Binding a TNase-like domain with a nanobody: a walk through the mutations

The surface covered here is mixed in character. One side is a helix carrying Trp90, Lys94, Leu95 and Arg98, greasy at some positions and positively charged at others. Beside it lie strands that offer Trp40, Gln42, Phe54, Ile65 and Cys66, and a loop with Arg61 and Phe62 forms the far edge. Glu69, on another helix, adds a negative charge. The surface belongs to a TNase-like domain-containing protein from Sauria, and the sequence shown may be only one domain of it.

Target sequence: MYIILGNSNGLLLVRLAGVELTSDGVIWLKEEMKPSQMIWFQLLGRKESALDCFVIVKKGRFSSICLNEEILRQGLGKTVCIEGLAHESWIYWKLHKRLLQAEMKAVKKRKGIWKEETFIEKLKEHISNYRFIQKLKQFAIWLRNRL

The binder is a nanobody, a single antibody domain that grips mainly through three loops, CDR1, CDR2 and CDR3. Residues are numbered sequentially along each chain, not by an antibody scheme.

Starting binder: DVQLVESGGGLVQAGGSLRVSCAASGRTFSLNVVGWFRQAPGKEREFVAAINLNNGILYYADSVKGRFTISRDSAKNTVYLQMNSLKPEDTAVYYCAAIEGPGSYNADDEDTYDYWGQGTQVTVSS

A model of the two together, with the target as the first chain:
Amino acid sequence: MYIILGNSNGLLLVRLAGVELTSDGVIWLKEEMKPSQMIWFQLLGRKESALDCFVIVKKGRFSSICLNEEILRQGLGKTVCIEGLAHESWIYWKLHKRLLQAEMKAVKKRKGIWKEETFIEKLKEHISNYRFIQKLKQFAIWLRNRL
Amino acid sequence: DVQLVESGGGLVQAGGSLRVSCAASGRTFSLNVVGWFRQAPGKEREFVAAINLNNGILYYADSVKGRFTISRDSAKNTVYLQMNSLKPEDTAVYYCAAIEGPGSYNADDEDTYDYWGQGTQVTVSS
Repeated sequence: MYIILGNSNGLLLVRLAGVELTSDGVIWLKEEMKPSQMIWFQLLGRKESALDCFVIVKKGRFSSICLNEEILRQGLGKTVCIEGLAHESWIYWKLHKRLLQAEMKAVKKRKGIWKEETFIEKLKEHISNYRFIQKLKQFAIWLRNRL
Repeated sequence: DVQLVESGGGLVQAGGSLRVSCAASGRTFSLNVVGWFRQAPGKEREFVAAINLNNGILYYADSVKGRFTISRDSAKNTVYLQMNSLKPEDTAVYYCAAIEGPGSYNADDEDTYDYWGQGTQVTVSS
């Protein structure tokens, strides 16, 4: 899913790096990005004609909001791999950790896709899948490191 | 992995000027924001100024706006705080702090900052 930005010189296709948006997430994002708002992009990669970015907006006098993190914090997307960065790099793990932390807040507060019923349904799907055993092992390791 | 070292503190008369420096070393290319905080004896630490190293946005507390200027020297990985028209109430230990990596932040919220220096004393005599 990508954001189309336009001006008198053309259109720019931008994707939220590390985030898989929901349809509600797209709606939320359109409402958050106002025409007169200053927007900063940190380019992480390019695929065809689209840019994979961290998208930053200034909110208020002292606040800067990363839309990638905020959409996850609202439960309007899921964390996925950040394309264009080497997975063994420190920057990849720093950024990936920030996105997971934002998503975990949404899980804890049961926002959006993390409503109790949705969470249980997704967990059942993962348990019934043969490959889910590997993900449970990785999740257990991740959870142990957080505690 | 990132170390911040403040320097340039000292004693100055009211109305004078002083420049403090924050030298960053280590993984400095990953820094997003550098800020200055200060703590006077018996008071809570307060925000002074900050600069976003990637987009150039500057932030100033109301108490120092117009008197203090934050700037950087990218060649030396150093951030400066030029303090003019100093007042006795500016007397404090000045701390350099940094936020690593892109993401949401509040420039005036010390909990957002990942790294802190040890501080440098600025004393303004009346």

The structures and the effects on binding described below all come from a structure prediction model; none was measured in a laboratory. Each variant was compared with the working design, meaning the best design so far, which at first was the starting binder.

1. The first variant was S30V+S104N. In CDR1, the binder's Ser30 packed on the target's Trp90. In CDR3, Ser104 packed on Ile65, its side chain hydrogen-bonded to the backbone of Cys66, and its own backbone bonded to Glu69 and Arg98. After S30V+S104N, the binder was predicted to show a large loss in affinity relative to the working design, which stayed unchanged. Neither new residue could be placed with confidence. Asparagine is polar but bulkier than serine, so crowding at 104 may have contributed, though the pair cannot be separated.

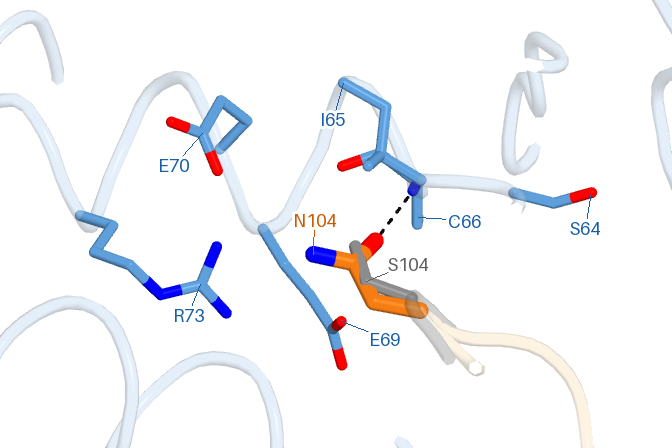
Close-up of S104N, with the old side chain in gray, the new one in orange and target residues, including Ile65, Cys66 and Glu69, in blue. Each close-up shows one of several predicted models, with close polar atoms joined by dashes; only those that persist from model to model count as bonds in the text.

2. The next variant was G101T, in CDR3. Gly101 has no side chain and made no steady contact with the target. The G101T variant was scored against the working design, and its predicted binding was judged better. Thr101 now packed on the target's Lys94. The likely reason is simply that a small side chain supplied contact where there had been none. G101T was carried forward.

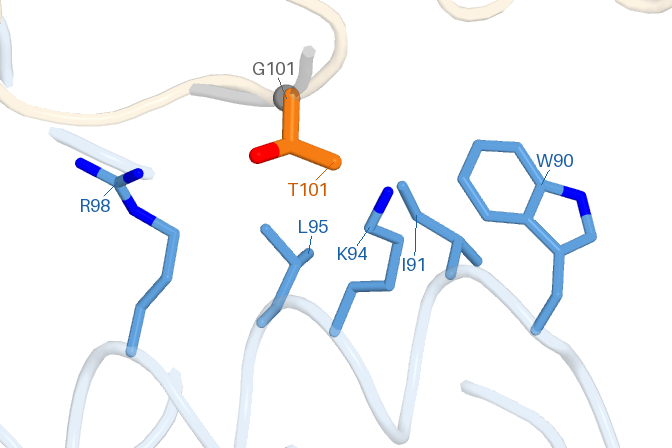
Close-up of G101T near the target's Trp90, Lys94 and Leu95.

3. P102W+G103N changed two neighbors in CDR3. Pro102 packed on the target's Gln42, Phe54 and Leu95, and its backbone hydrogen-bonded to Arg98. Gly103 only grazed Phe54, Cys66, Glu69 and Arg98. Introduced into the working design, P102W+G103N produced a large predicted loss in binding to the target, and it was dropped. The model offered no reliable placement for either new residue. Tryptophan is far larger than proline and may not have fitted, but the change at 103 could also have mattered.

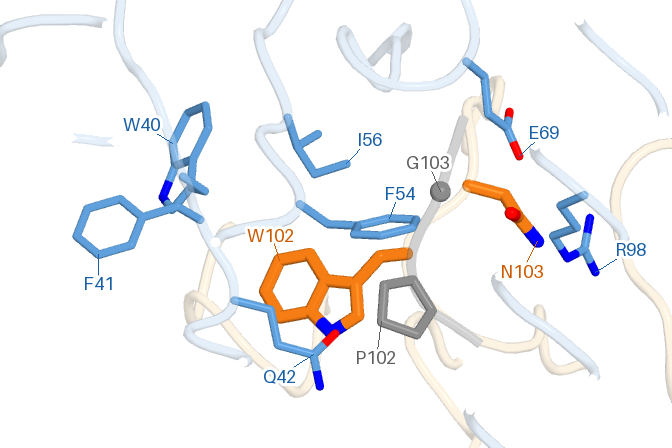
Close-up of P102W and G103N near the target's Gln42, Phe54, Glu69 and Arg98.

4. N55F placed an aromatic ring in CDR2, where Asn55 packed on the target's Trp40. The predicted effect of N55F on binding was strongly negative, and the working design was kept. Yet Phe55 still packed on Trp40 and added Phe41 and Gln42. Elsewhere, the binder's Phe29 lost its packing on Trp90. The local contacts therefore do not explain the size of the drop; more contact was not, by itself, a better predicted interface.

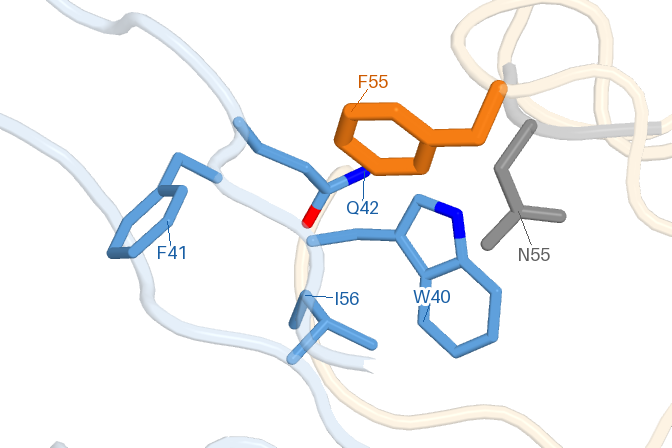
Close-up of N55F near the target's Trp40, Phe41 and Gln42.

5. I57E exchanged a greasy side chain in CDR2 for a negatively charged one. Ile57 packed on both Trp40 and Lys58 of the target. After I57E, the binder was predicted to show a plain loss in affinity relative to the working design, which again stood. Glu57 formed a salt bridge with Lys58 and still packed on it, but it no longer touched Trp40. Thr101 gained packing on Leu95, while Phe29 lost Trp90. A reasonable inference is that the new charge pair did not make up for the nonpolar contact lost at Trp40.

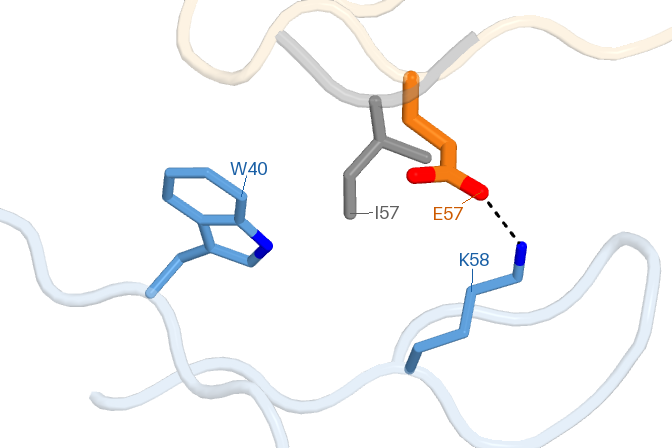
Close-up of I57E beside the target's Trp40 and Lys58.

6. Y59D+S104G touched two separate regions. Tyr59, in CDR2, packed on the target's Phe62. Ser104 bonded through its side chain to the backbone of Cys66 and to Glu69, and through its backbone to Glu69 and Arg98. The Y59D+S104G variant was scored against the working design, and its predicted binding was judged far worse, so neither mutation was kept. Both new residues lacked a dependable position. Aspartate cannot offer Phe62 an aromatic ring, and glycine has no hydroxyl for hydrogen bonding; either loss, or both, may lie behind the result.

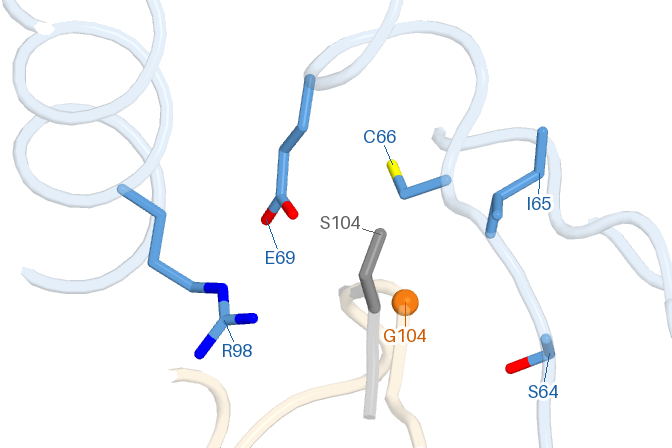
Close-up of S104G near the target's Ile65, Cys66, Glu69 and Arg98.

7. F29I+E100F paired a CDR1 mutation with one in CDR3. Phe29 packed on Trp90, and Glu100 held a salt bridge with Lys94. Introduced into the working design, F29I+E100F produced about the same predicted binding to the target, and the working design was left as it was. Ile29 had no lasting contact, whereas Phe100 packed on Trp90. One aromatic contact with Trp90 was thus exchanged for another, which may have helped offset the lost salt bridge.

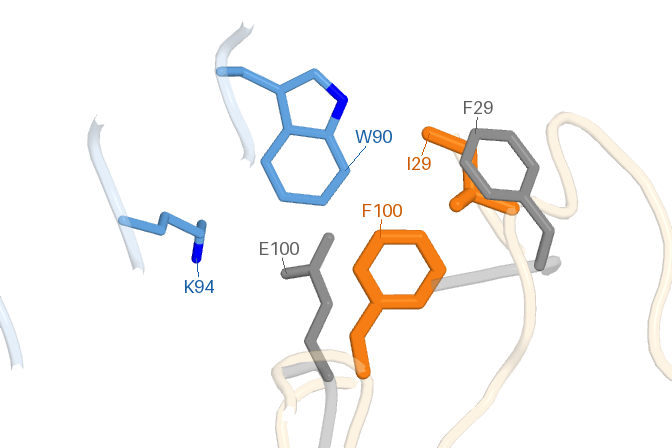
Close-up of F29I and E100F near the target's Trp90 and Lys94.

8. S30W+N106E again joined CDR1 and CDR3. Ser30 packed on Trp90, and Asn106 hydrogen-bonded to Ser63. The predicted effect of S30W+N106E on binding was strongly positive, and both mutations entered the working design. Trp30 packed on Leu44, Leu85, Trp90 and Ile91, while Glu106 kept the hydrogen bond to Ser63 and also packed on it. Thr101 now reached Trp90 and Ile91, and Pro102 reached Leu44, although Phe29 let go of Trp90. A large aromatic side chain suits such a greasy patch, which probably helped, but the share owed to N106E is unknown.

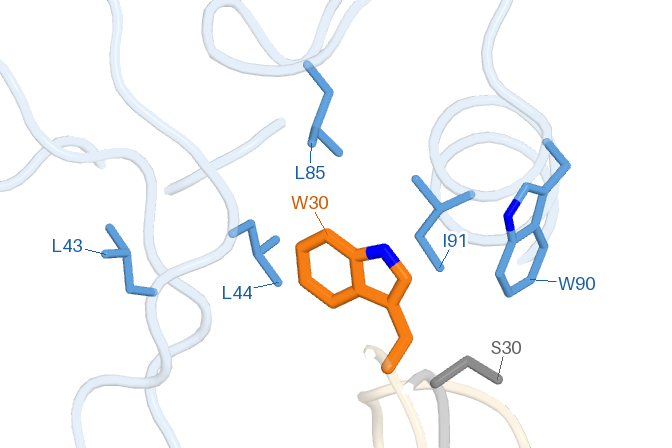
Close-up of S30W among the target's Leu44, Leu85, Trp90 and Ile91.

9. P102W+G103D returned to the middle of CDR3. In the working design Pro102 packed on Gln42, Leu44, Phe54 and Leu95, with its backbone bonded to Arg98; Gly103 still only brushed the target. After P102W+G103D, the binder was predicted to show a large loss in affinity relative to the working design, which was retained. Neither residue settled into a trustworthy position. Trp102 had now fared badly beside two different residues at 103, which fits a limit on size at 102. Because 103 changed both times, the inference remains tentative.

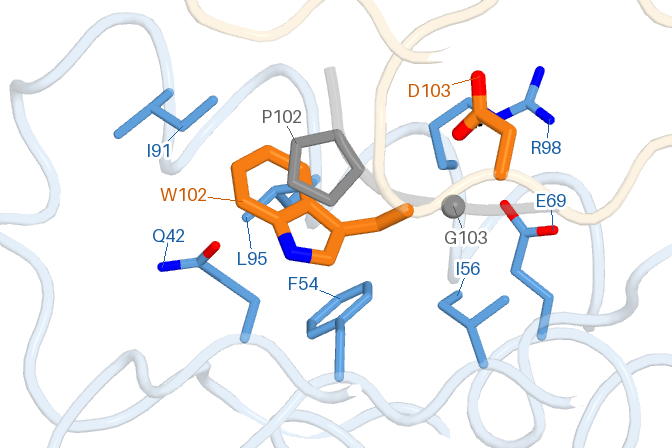
Close-up of P102W and G103D near the target's Gln42, Phe54, Glu69 and Arg98.

10. R27K+P102R combined a modest change in CDR1 with a drastic one in CDR3. Arg27 packed on Trp90, and Pro102 made the contacts just described. The R27K+P102R variant was scored against the working design, and its predicted binding was judged far worse; both mutations were discarded. The whole binder shifted on the target. Lys27 held no steady contact, Arg102 merely grazed Glu69, and Trp30 exchanged Leu44, Leu85 and Ile91 for Lys94 and Lys97. Arginine, like tryptophan, is much larger than proline, so size may again have been a problem, though R27K may have contributed.

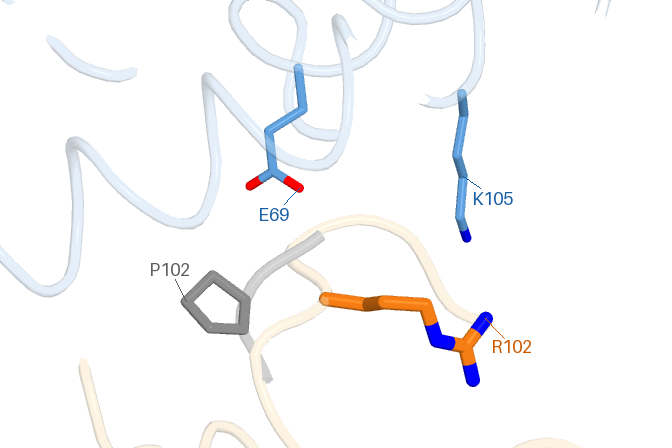
Close-up of P102R near the target's Glu69 and Lys105, with the old binder laid onto the new pose.

11. Y105T shortened a CDR3 side chain. Tyr105 packed on the target's Ser64, and the two residues were also joined backbone to backbone by a hydrogen bond. Introduced into the working design, Y105T produced a plain predicted loss in binding to the target, so Tyr105 remained. Thr105 preserved the backbone bond but not the packing. Asn54 also lost Gln42, and Ile57 lost Lys58. The smaller side chain probably left too little surface against Ser64.

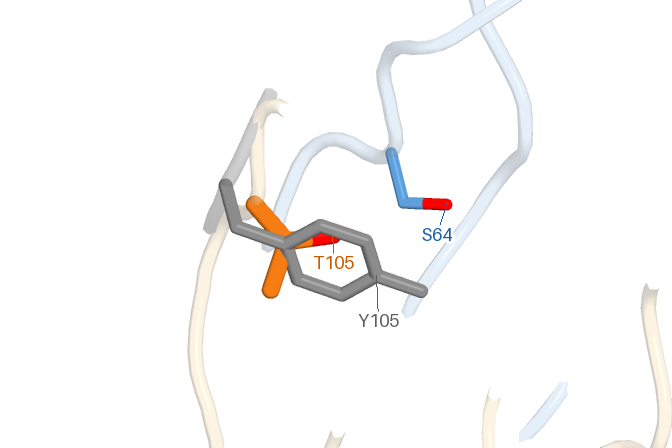
Close-up of Y105T beside the target's Ser64.

12. W30V+A107Y altered CDR1 and CDR3 together. Trp30 packed on Leu44, Leu85, Trp90 and Ile91, and Ala107 shared a backbone-to-backbone hydrogen bond with Phe62. The predicted effect of W30V+A107Y on binding was strongly negative, and the working design kept Trp30 and Ala107. Val30 only skimmed Gln101. Tyr107 retained the backbone bond, packed on Phe62, Ser63 and Ser64, and hydrogen-bonded to Ser64. Elsewhere, Ile57 lost Lys58 and Tyr60 lost its backbone bond to Arg61. Losing the broad aromatic surface at 30 is a likely cause, but A107Y may share the blame.

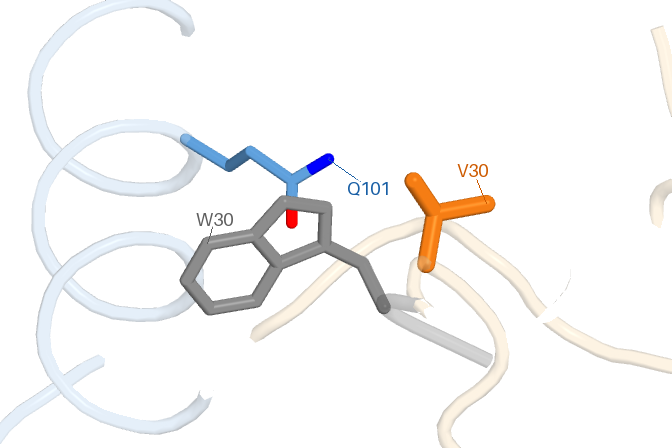
Close-up of W30V near the target's Gln101, with the old binder laid onto the new pose.

13. S104G+A107G introduced two glycines into CDR3. Ser104 held its hydrogen bonds to Cys66, Glu69 and Arg98, and Ala107 its backbone bond to Phe62. After S104G+A107G, the binder was predicted to show a large loss in affinity relative to the working design, which did not change. The model was unsure where either glycine belonged. Losing the serine hydroxyl may have mattered, as it may have with Y59D+S104G, but no variant tested S104G alone.

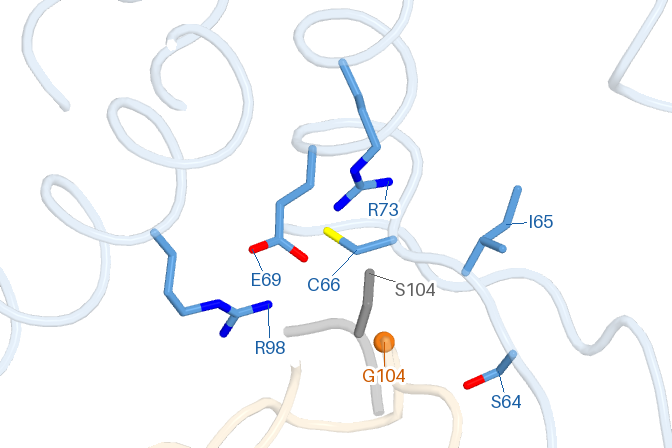
Close-up of S104G near the target's Ile65, Cys66, Glu69 and Arg98.

14. Y105W enlarged the ring at a position that packed on Ser64 and bonded to it backbone to backbone. The Y105W variant was scored against the working design, and its predicted binding was judged far worse, so the tyrosine stayed. Trp105 kept both contacts with Ser64. Asp114 gained a salt bridge with Lys94, while Trp30 lost Leu85 and Ile57 lost Lys58. The extra bulk may have disturbed the fit, but the contacts alone do not account for so large a drop.

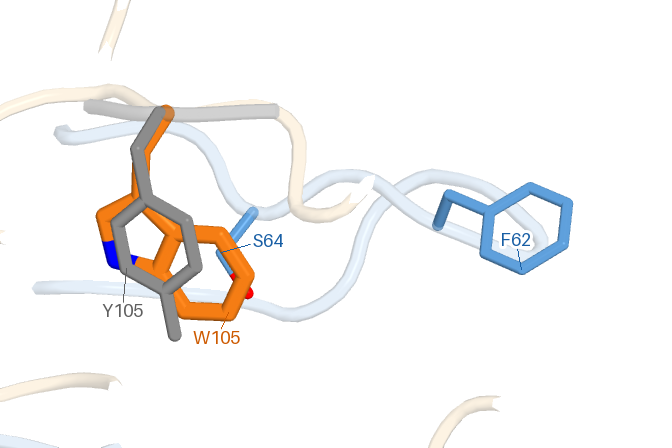
Close-up of Y105W beside the target's Phe62 and Ser64.

15. N55R+S104R put a long, positively charged side chain at each of two positions. Asn55 packed on Trp40, and Ser104 made its hydrogen bonds to Cys66, Glu69 and Arg98. Introduced into the working design, N55R+S104R produced a large predicted loss in binding to the target and was set aside. Neither arginine had a credible placement. Both are much larger than the residues they replaced, so crowding is a plausible reason, at one site or both.

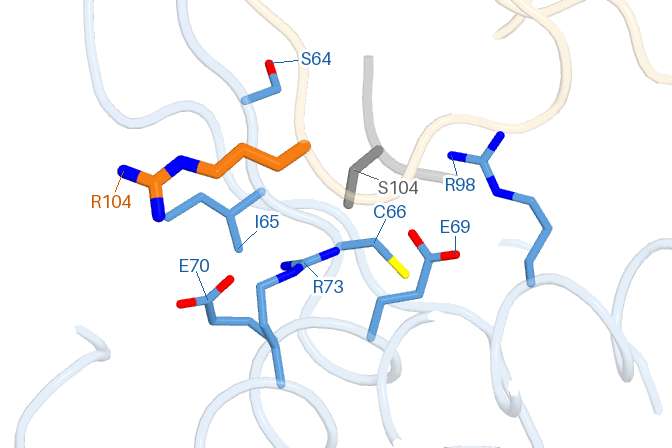
Close-up of S104R near the target's Cys66, Glu69, Arg73 and Arg98.

16. D108I replaced a charged CDR3 residue with a greasy one. Asp108 packed on the target's Phe62. The predicted effect of D108I on binding was plainly negative, and Asp108 was kept. Ile108 still packed on Phe62. Thr101 gained Leu95 and Ser104 gained Ile65, but Trp30 lost Leu85, Asn54 lost Gln42 and Pro102 lost Leu44. Nothing at position 108 itself explains the decline.

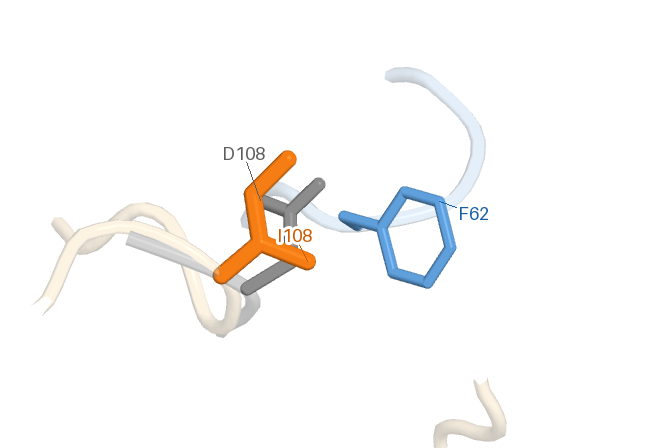
Close-up of D108I beside the target's Phe62.

17. S104V+Y105D changed two adjacent CDR3 residues. Ser104 supplied the hydrogen bonds to Cys66, Glu69 and Arg98, while Tyr105 packed on Ser64 and bonded to its backbone. After S104V+Y105D, the binder was predicted to show a large loss in affinity relative to the working design, which stood as before. Neither replacement was positioned with any certainty. Valine cannot hydrogen-bond through its side chain and aspartate lacks tyrosine's ring, so either change could have contributed.

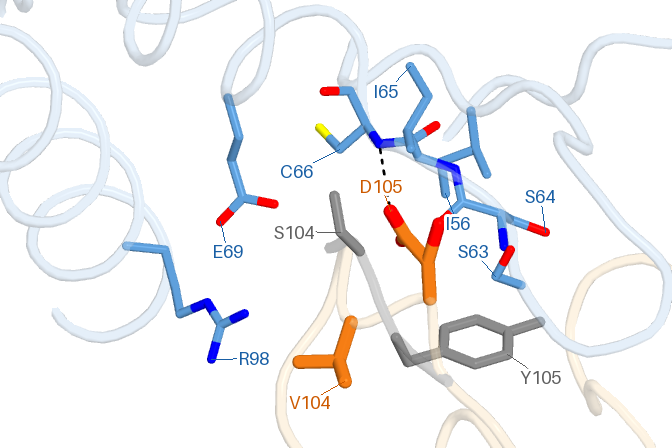
Close-up of S104V and Y105D near the target's Ser64, Ile65, Cys66 and Glu69.

The best design overall was therefore the starting binder with S30W+G101T+N106E, predicted to bind far better than the start.

Final binder: DVQLVESGGGLVQAGGSLRVSCAASGRTFWLNVVGWFRQAPGKEREFVAAINLNNGILYYADSVKGRFTISRDSAKNTVYLQMNSLKPEDTAVYYCAAIETPGSYEADDEDTYDYWGQGTQVTVSS

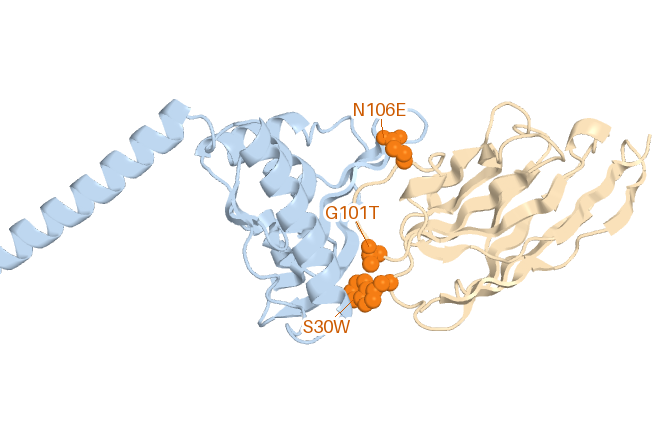
The whole final complex, with the target in pale blue, the binder in pale orange and the side chains that differ from the start as orange spheres.

What does this target want from a binder? The predictions favor a broad aromatic side chain at 30, set against Leu44, Leu85, Trp90 and Ile91, though Trp30 was never tested apart from a partner mutation. They favor a small side chain at 101 over none, the clearest gain because G101T was tested alone. At 102, compact proline suited the pocket of Gln42, Leu44, Phe54 and Leu95; both larger replacements accompanied large predicted losses, always with a second mutation.

Position 104 seems to want serine, small and able to hydrogen-bond near Cys66 and Glu69. Asparagine, glycine, arginine and valine all accompanied large losses, but never alone. Tyrosine at 105 has firmer support: threonine and tryptophan, each tested singly, were both predicted to be worse. At 57, a nonpolar side chain that reaches Trp40 was favored over a negative charge. Asn55 and Asp108 were also best left alone, although the contacts do not say why. Position 100 looked more tolerant, since phenylalanine there, together with F29I, left predicted binding about level.

The predictions advise against bulk at 102 and 104, and against giving up nonpolar contact with Trp40 for a salt bridge to Lys58. They also warn against judging a mutation by its new contacts alone: N55F gained neighbors and Y105W kept its own, yet both were predicted to bind far worse.